# Mutating a nanobody against a Brachyspira DUF1911 protein

The target is a DUF1911 domain-containing protein from Brachyspira. Its site combines helices and loops, with tyrosines, aliphatic side chains and many lysines.

Target sequence: MRDKLKDEKYFRNYLTKLQKEMSIVKYPGYLSTLFFKTIMAKYSIGENVASLMDDYNNMIDIFIKSFDKEMTSYDSILSALSLSVIFNIENIKKLEIIIKESEKYNDYIIQFLFNSKNYNDYNVKWEDMLPIKDIIEDCKNNNKKEAEKKMKSYLDNWYNNNEDAYWYETHKSKAKIYFGYWCLEAASLTYLLDLDDSEYLDNQYYPKDLVKYARENKTI

Starting nanobody: QVQLVESGGGLVQTGGSLRLSCAASGRTSSISAVGWFRQAPGKEREFVSSIFWIVDGTFYANSVKGRFTISRDNAKNTVYLQMNSLKAEDTAVYYCAAVLDIGMTIREEDDAQYWGQGTQVTVSS

Folding the sequences together gives this model.
């Protein structure tokens, strides 16, 4: 078990519920989201990260085919990019092609994750994401220790900075809607920037086993 | 946060019709699905019908299929339940429910995240 808020029985029932929803949902954008939640719930229950690859492949293939320049959210783009850094970097180029139709393309963090040479030409769109830019700039200036401290602080504030997110406080709900709280950009950036994660390794929102998987398999 | 307010309940004769409304307010842009449940005296709350908020998709309990129609008007943030050919066994408090978890519908009580206060429907013979 990686999650500390719900038990194995909860996540097994939730995964069964997701499987049922997948057989009902006909809208591809929703189906992609159901695969995303499946990845998160399987990670939460403690499944081996390698076993998540098939769910990632299904999610990303549908995400790419169903991308909507108006409806696809910033957070879903950030999650898709972050998981692609972990599981299959080849999908980053495919994602860039479809995302350029959206105004969310014009963002420092999204551009950095594309590995764009011109990422510095863009602004951070969301104020609560400014620490991510600071982390990236620290690494560029050979200040990795400062970047690691800022990543710890970012993780410490992440849950409360997302109080407007649809998933916020879902662990308190009587409904079966909680899939785990995982800060995926912390994982993708820790891997991409080669950060020492020892100071935030035990943070409850840090998905450390995704980084371990990426490092062991050198998916980049 | 989402608030749900039901209206349109009342007293109707067997074979009659009623239309229930559920007005949603708050963070309505995040709603995935809205549904109706009902609870008769001494019974557990049971699923009646649900609808996806933005995309196509409607679901009905077998006991109401063909008699009830769920619909929505997103400009008004409102979901409707048209109840035709009402029977005595349709007498219940009807509750509106919502889930914000995108991709999820409502078919069971533990699928729902937010609930309204309910509206009484009484079908007399």
């Amino acid at each position: 078990m990686r999650d500390k808020l719900k038990d194995e029985k909860y996540f097994r029932n939730y995964l069964t519920k997701l499987q049922k929803e997948m057989s009902i949902v006909k809208y591809p954008g929703y189906l992609s989201t159901l695969f995303f939640k499946t990845i998160m719930a399987k990670y939460s229950i403690g499944e081996n990260v390698a076993s998540l690859m098939d769910d990632y492949n299904n999610m990303i293939d549908i995400f790419i085919k169903s991308f909507d320049k108006e409806m696809t959210s910033y957070d879903s783009i950030l999650s898709a990019l972050s998981l692609s850094v972990i599981f299959n970097i080849e999908n980053i180029k495919k994602l860039e092609i479809i995302i350029k139709e959206s105004e969310k393309y014009n963002d420092y963090i999204i551009q950095f994750l594309f590995n764009s040479k011109n990422y510095n030409d863009y602004n951070v769109k969301w104020e609560d994401m400014l620490p991510i830019k600071d982390i990236i700039e620290d690494c560029k200036n050979n200040n990795k220790k400062e970047a690691e401290k800022k990543m710890k602080s970012y993780l410490d504030n992440w849950y409360n900075n997302n109080e407007d997110a649809y998933w916020y406080e879902t662990h308190k709900s009587k409904a079966k809607i909680y899939f785990g709280y995982w800060c995926l950009e912390a994982a993708s950036l820790t891997y991409l920037l080669d950060l020492d994660d020892s100071e935030y390794l035990d943070n409850q929102y840090y998905p450390k086993d995704l980084v371990k998987y990426a490092r062991e398999n050198k998916t980049i | 946060q989402v608030q749900l307010v039901e209206s349109g309940g009342g007293l109707v004769q067997t074979g009659g019709s009623l239309r229930l409304s559920c007005a949603a307010s708050g963070r309505t842009s995040s709603i995935s699905a809205v549904g109706w449940f009902r609870q008769a005296p001494g019974k557990e709350r049971e699923f009646v019908s649900s609808i996806f908020w933005i995309v196509d998709g409607t679901f009905y309990a077998n006991s109401v299929k063909g008699r009830f129609t769920i619909s929505r008007d997103n400009a008004k943030n409102t979901v409707y339940l048209q109840m035709n050919s009402l029977k005595a066994e349709d007498t219940a408090v009807y509750y509106c429910a919502a889930v914000l978890d995108i991709g999820m519908t409502i078919r069971e009580e533990d699928d729902a995240q937010y609930w309204g206060q309910g509206t009484q429907v009484t079908v007399s013979s």

All structures and binding effects here are predicted by models, and none is an experimental result. Numbering is sequential along each chain, with no antibody scheme. Every mutation is in the binder, and each variant is made from and compared with the running best, initially the starting nanobody.

## I54N

I54N is expected to make little difference and is not kept. Isoleucine and asparagine at this CDR2 position both only graze target Y30, so there is probably little packing to lose.

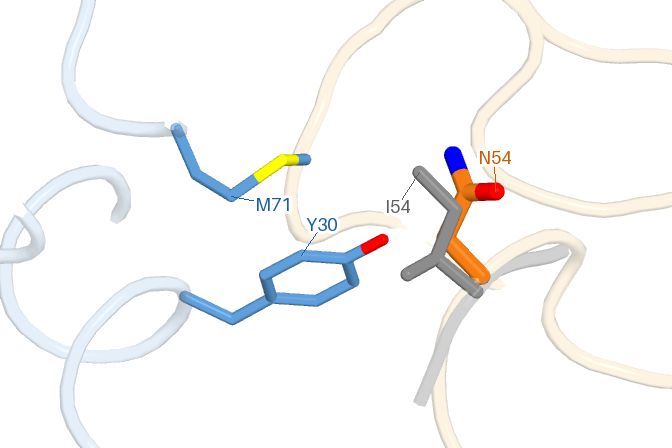
I54N near target Y30 and M71, with the old side chain gray, the new one orange and target residues blue. Each close-up shows one of several predicted models, with close polar atoms joined by dashes; the text counts only contacts that most of the models share.

## I102P + G103Y + T105F

Together, I102P + G103Y + T105F are expected to hurt greatly and are dropped. In the original CDR3, I102 rests against target Y30 and T33, and the backbones of binder I102 and T105 hydrogen-bond to target K37 and E21, respectively. The variant cannot be placed reliably on the target. Proline may distort the loop, or the new rings may crowd it, but their effects cannot be separated.

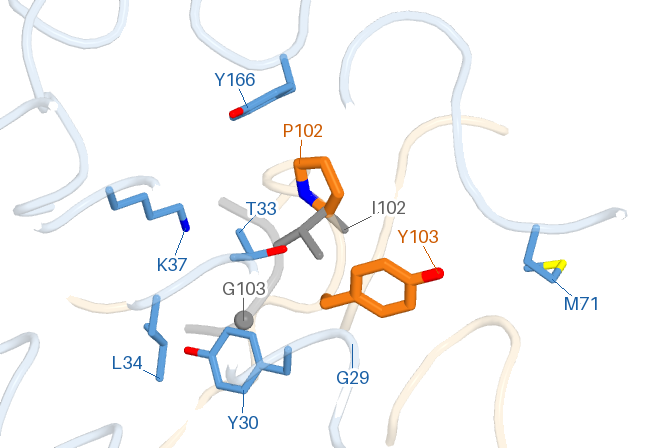
G103Y and I102P among target residues including Y30, T33, L34 and K37.

## F52M

F52M is expected to hurt, so phenylalanine stays in CDR2. Both side chains lie against target Y30, but a rigid ring may suit that tyrosine better than flexible methionine. New contacts from CDR3 to target E21 and I24 apparently do not compensate.

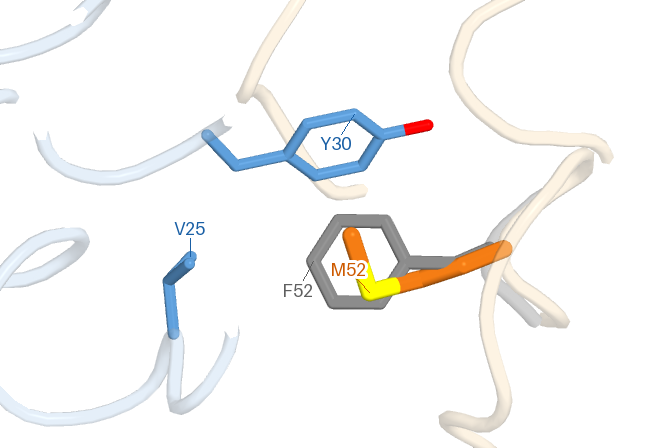
F52M beside target V25 and Y30.

## G103S

The prediction for G103S is neutral, and glycine remains. Where glycine only brushes the target, serine hydrogen-bonds to the backbone of target Y30 and nestles against Y30, T33 and L34. Neighboring binder I102 trades target Y30 for Y166, so the loop may be rearranging without a net gain.

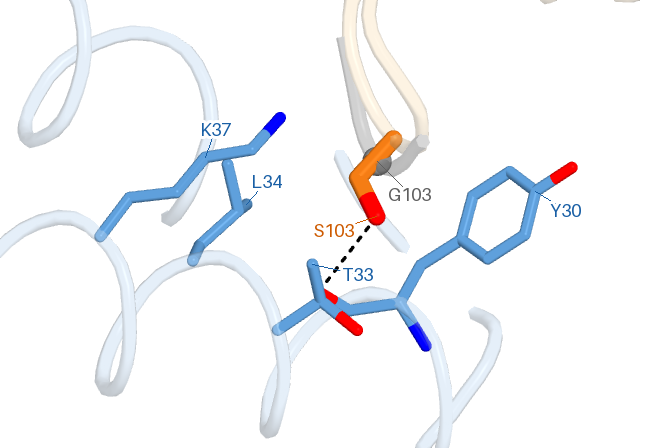
G103S with target Y30, T33, L34 and K37.

## V55N

V55N is expected to hurt severely and is discarded. This CDR2 valine sits against target Y27 and Y30, whereas the asparagine variant has no dependable binding geometry. A polar amide probably pays too much to shed its water beside these rings.

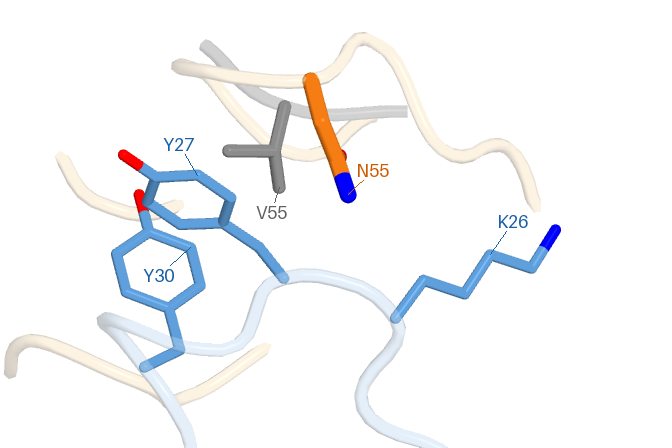
V55N near target K26, Y27 and Y30.

## S32N + F59Y + R107H

S32N + F59Y + R107H is expected to help and becomes the running best. In CDR1, N32 packs and hydrogen-bonds with target Y30, which serine hardly reached. In CDR2, F59 leaned on target I24, while Y59 lies against target K26 and bonds to its backbone, plausibly through the added hydroxyl. The backbone of binder T58 also gains a bond to that lysine.

In CDR3, H107 gives up arginine's faint touch on target I24. Binder R27 loses its bond to target D164, and binder M104 leaves target L18. The new hydrogen bonds may outweigh these losses, but no single mutation can take the credit.

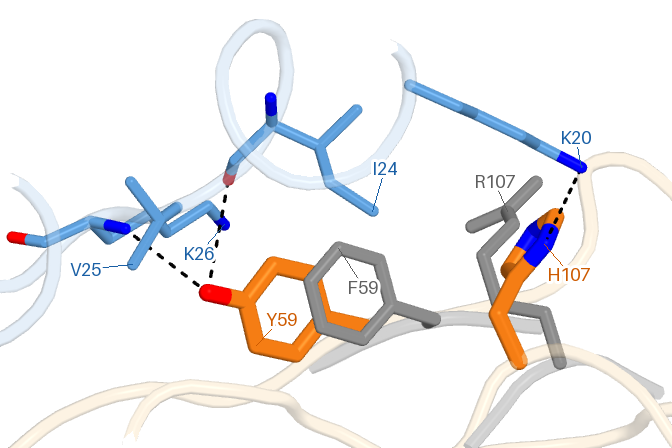
F59Y and R107H with target K20, I24, V25 and K26.

## I102E

Predicted binding is essentially unchanged by I102E, which is not adopted. Glutamate preserves the backbone bond to target K37 and the packing against Y30, while exchanging target Y166 for T33. Its methylene groups may partly stand in for isoleucine.

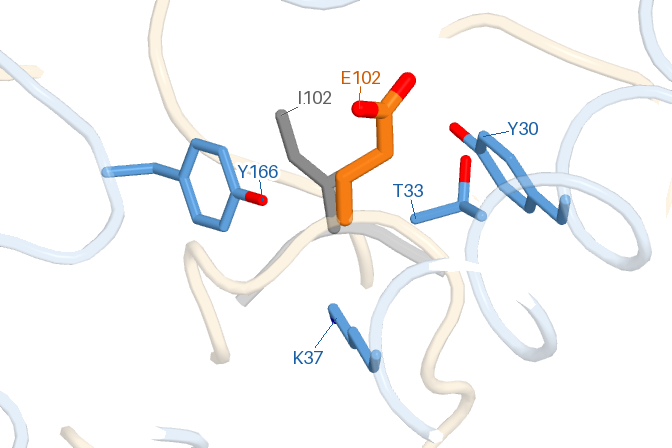
I102E among target Y30, T33, K37 and Y166.

## I54V + E108Y + D110S

The combination I54V + E108Y + D110S is expected to hurt badly and is set aside. Binder V54 makes closer contact with target M71, but CDR3 loses the salt bridges from E108 to target K20 and from D110 to target K17 and K176. Serine keeps only the backbone bond to target K176. Removing two negative charges beside these lysines is a likely cause, though neither is tested alone.

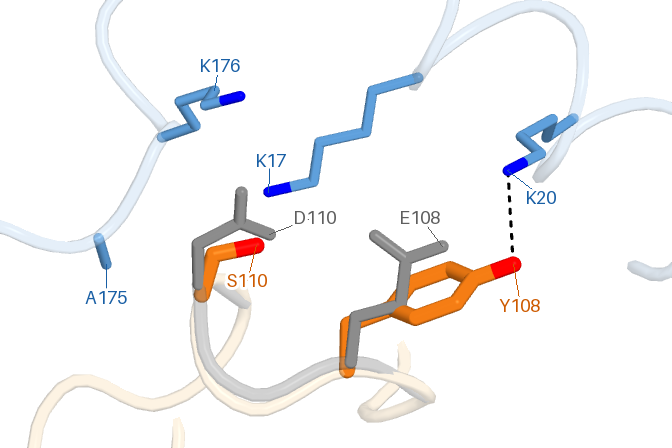
D110S and E108Y with target K17, K20, A175 and K176.

## T105A

T105A is expected to help, and it joins the running best. This CDR3 position bonds to target E21 through its backbone, which alanine does too. Elsewhere, binder R27 regains its bond to target D164, and binder D110 loses its salt bridge to target K176. A smaller side chain may let the loop settle, but the contacts give no clear explanation.

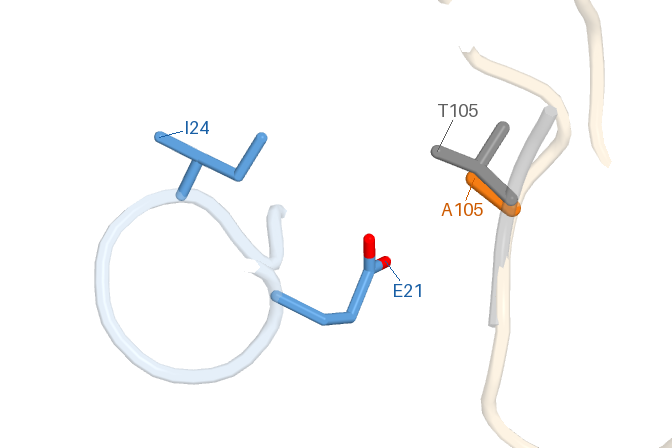
T105A beside target E21 and I24.

## N32D

Although it barely alters shape, N32D is expected to hurt greatly and is rejected. Aspartate still packs and hydrogen-bonds with target Y30. However, binder T58 loses its bond to target K26, and the salt bridge of binder D110 moves from target K17 to K176. One possible reason for the loss is the cost of partly burying a charge against the tyrosine.

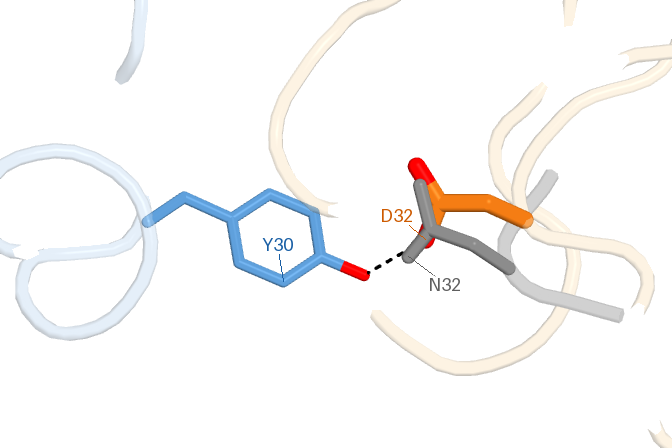
N32D next to target Y30.

## N32D + I54N + I102E

N32D + I54N + I102E is expected to hurt severely, leaving the running best unchanged. Binder D32 holds on to target Y30, but N54 largely withdraws from target M71, and binder E102 lacks isoleucine's packing with target Y30 and Y166. The bond from binder T58 to target K26 disappears again. Given its result alone, N32D could account for the damage.

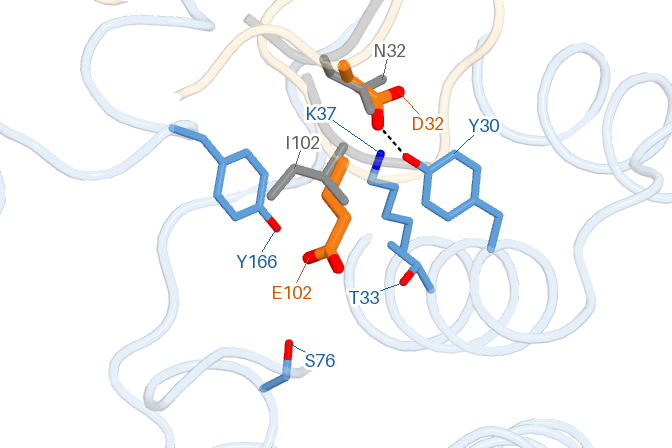
I102E and N32D with target residues including Y30, K37 and Y166.

## V99T

V99T is expected to help and is carried forward. Neither valine nor the similarly shaped threonine makes lasting contact with the target, so the contacts do not explain the gain. The hydroxyl might support the conformation of CDR3.

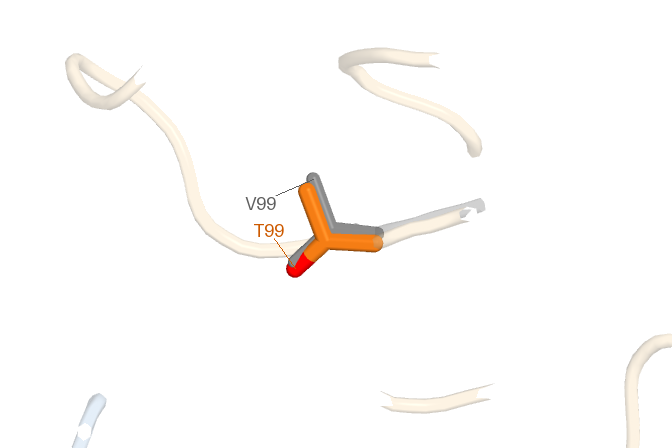
V99T, with no target residue close enough to draw.

## I102K

Isoleucine stays after I102K, which is expected to hurt. Lysine retains the backbone bond to target K37 and contact with Y166, but no longer packs against target Y30. That loss, or a positive charge near target K37, could explain why lysine is unfavorable where glutamate alone was tolerated.

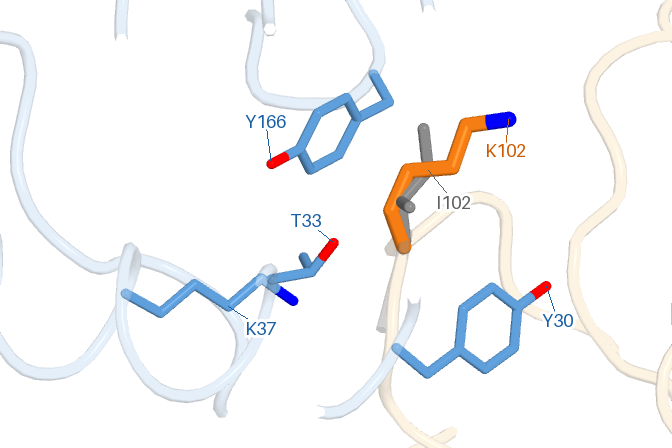
I102K among target Y30, T33, K37 and Y166.

## Q113L

Q113L is expected to hurt and is not retained. Both side chains at this CDR3 position rest on target I177, leaving the cause unclear. A hydrophobic neighbor does not guarantee that a more hydrophobic residue will fare better.

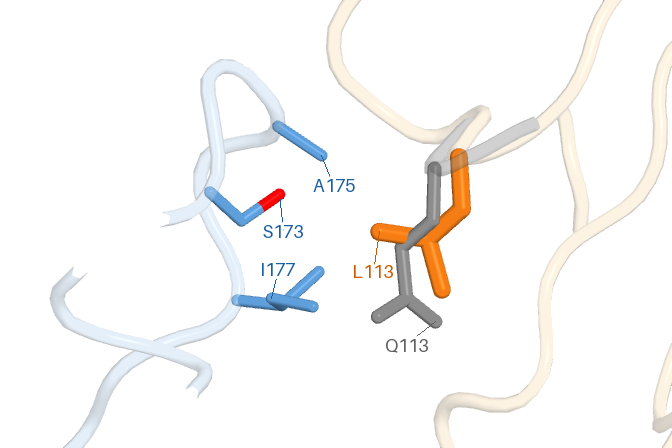
Q113L near target S173, A175 and I177.

## A112N

A112N, also in CDR3, is expected to hurt, so alanine remains. Either residue only skims target A175. The larger amide gains no hydrogen bond to the target and may strain the loop, though the contacts do not show this.

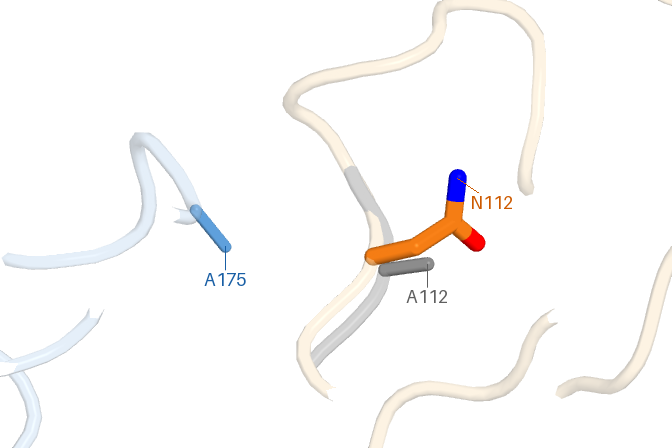
A112N beside target A175.

## The final design and what the target wants

The overall best carries S32N + F59Y + V99T + T105A + R107H. It is predicted to bind far better than the start, with a confidently modelled interface.

Final sequence: QVQLVESGGGLVQTGGSLRLSCAASGRTSSINAVGWFRQAPGKEREFVSSIFWIVDGTYYANSVKGRFTISRDNAKNTVYLQMNSLKAEDTAVYYCAATLDIGMAIHEEDDAQYWGQGTQVTVSS

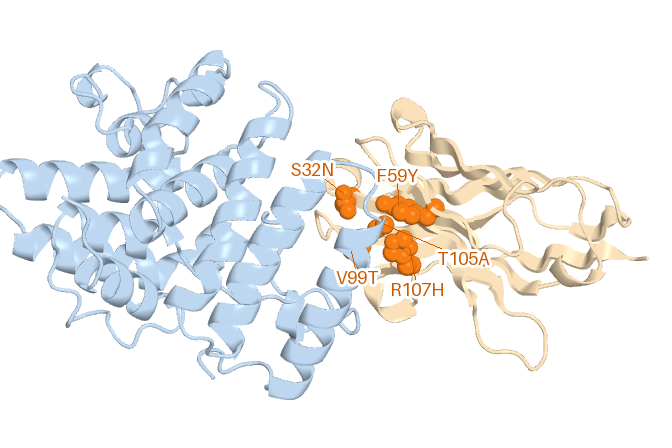
The final complex, with the target pale blue, the binder pale orange and side chains that differ from the start as orange spheres.

The predictions favor surrounding target Y30 with a neutral amide at binder position 32, an aromatic ring at 52 and nonpolar valine at 55. Isoleucine suits binder position 102, although glutamate alone is tolerated. Binder Y59, introduced alongside N32 and H107, supplies a hydrogen bond to the backbone of target K26.

Facing target lysines K17, K20 and K37, the favored design keeps an acidic CDR3, with D101, E108, D110 and D111. In that loop the predictions also prefer threonine at 99, alanine at 105 and 112, and glutamine at 113. They argue against aspartate at 32, asparagine at 55, lysine at 102, combining proline and bulky rings within 102 to 105, and probably removing the acids at 108 and 110 together.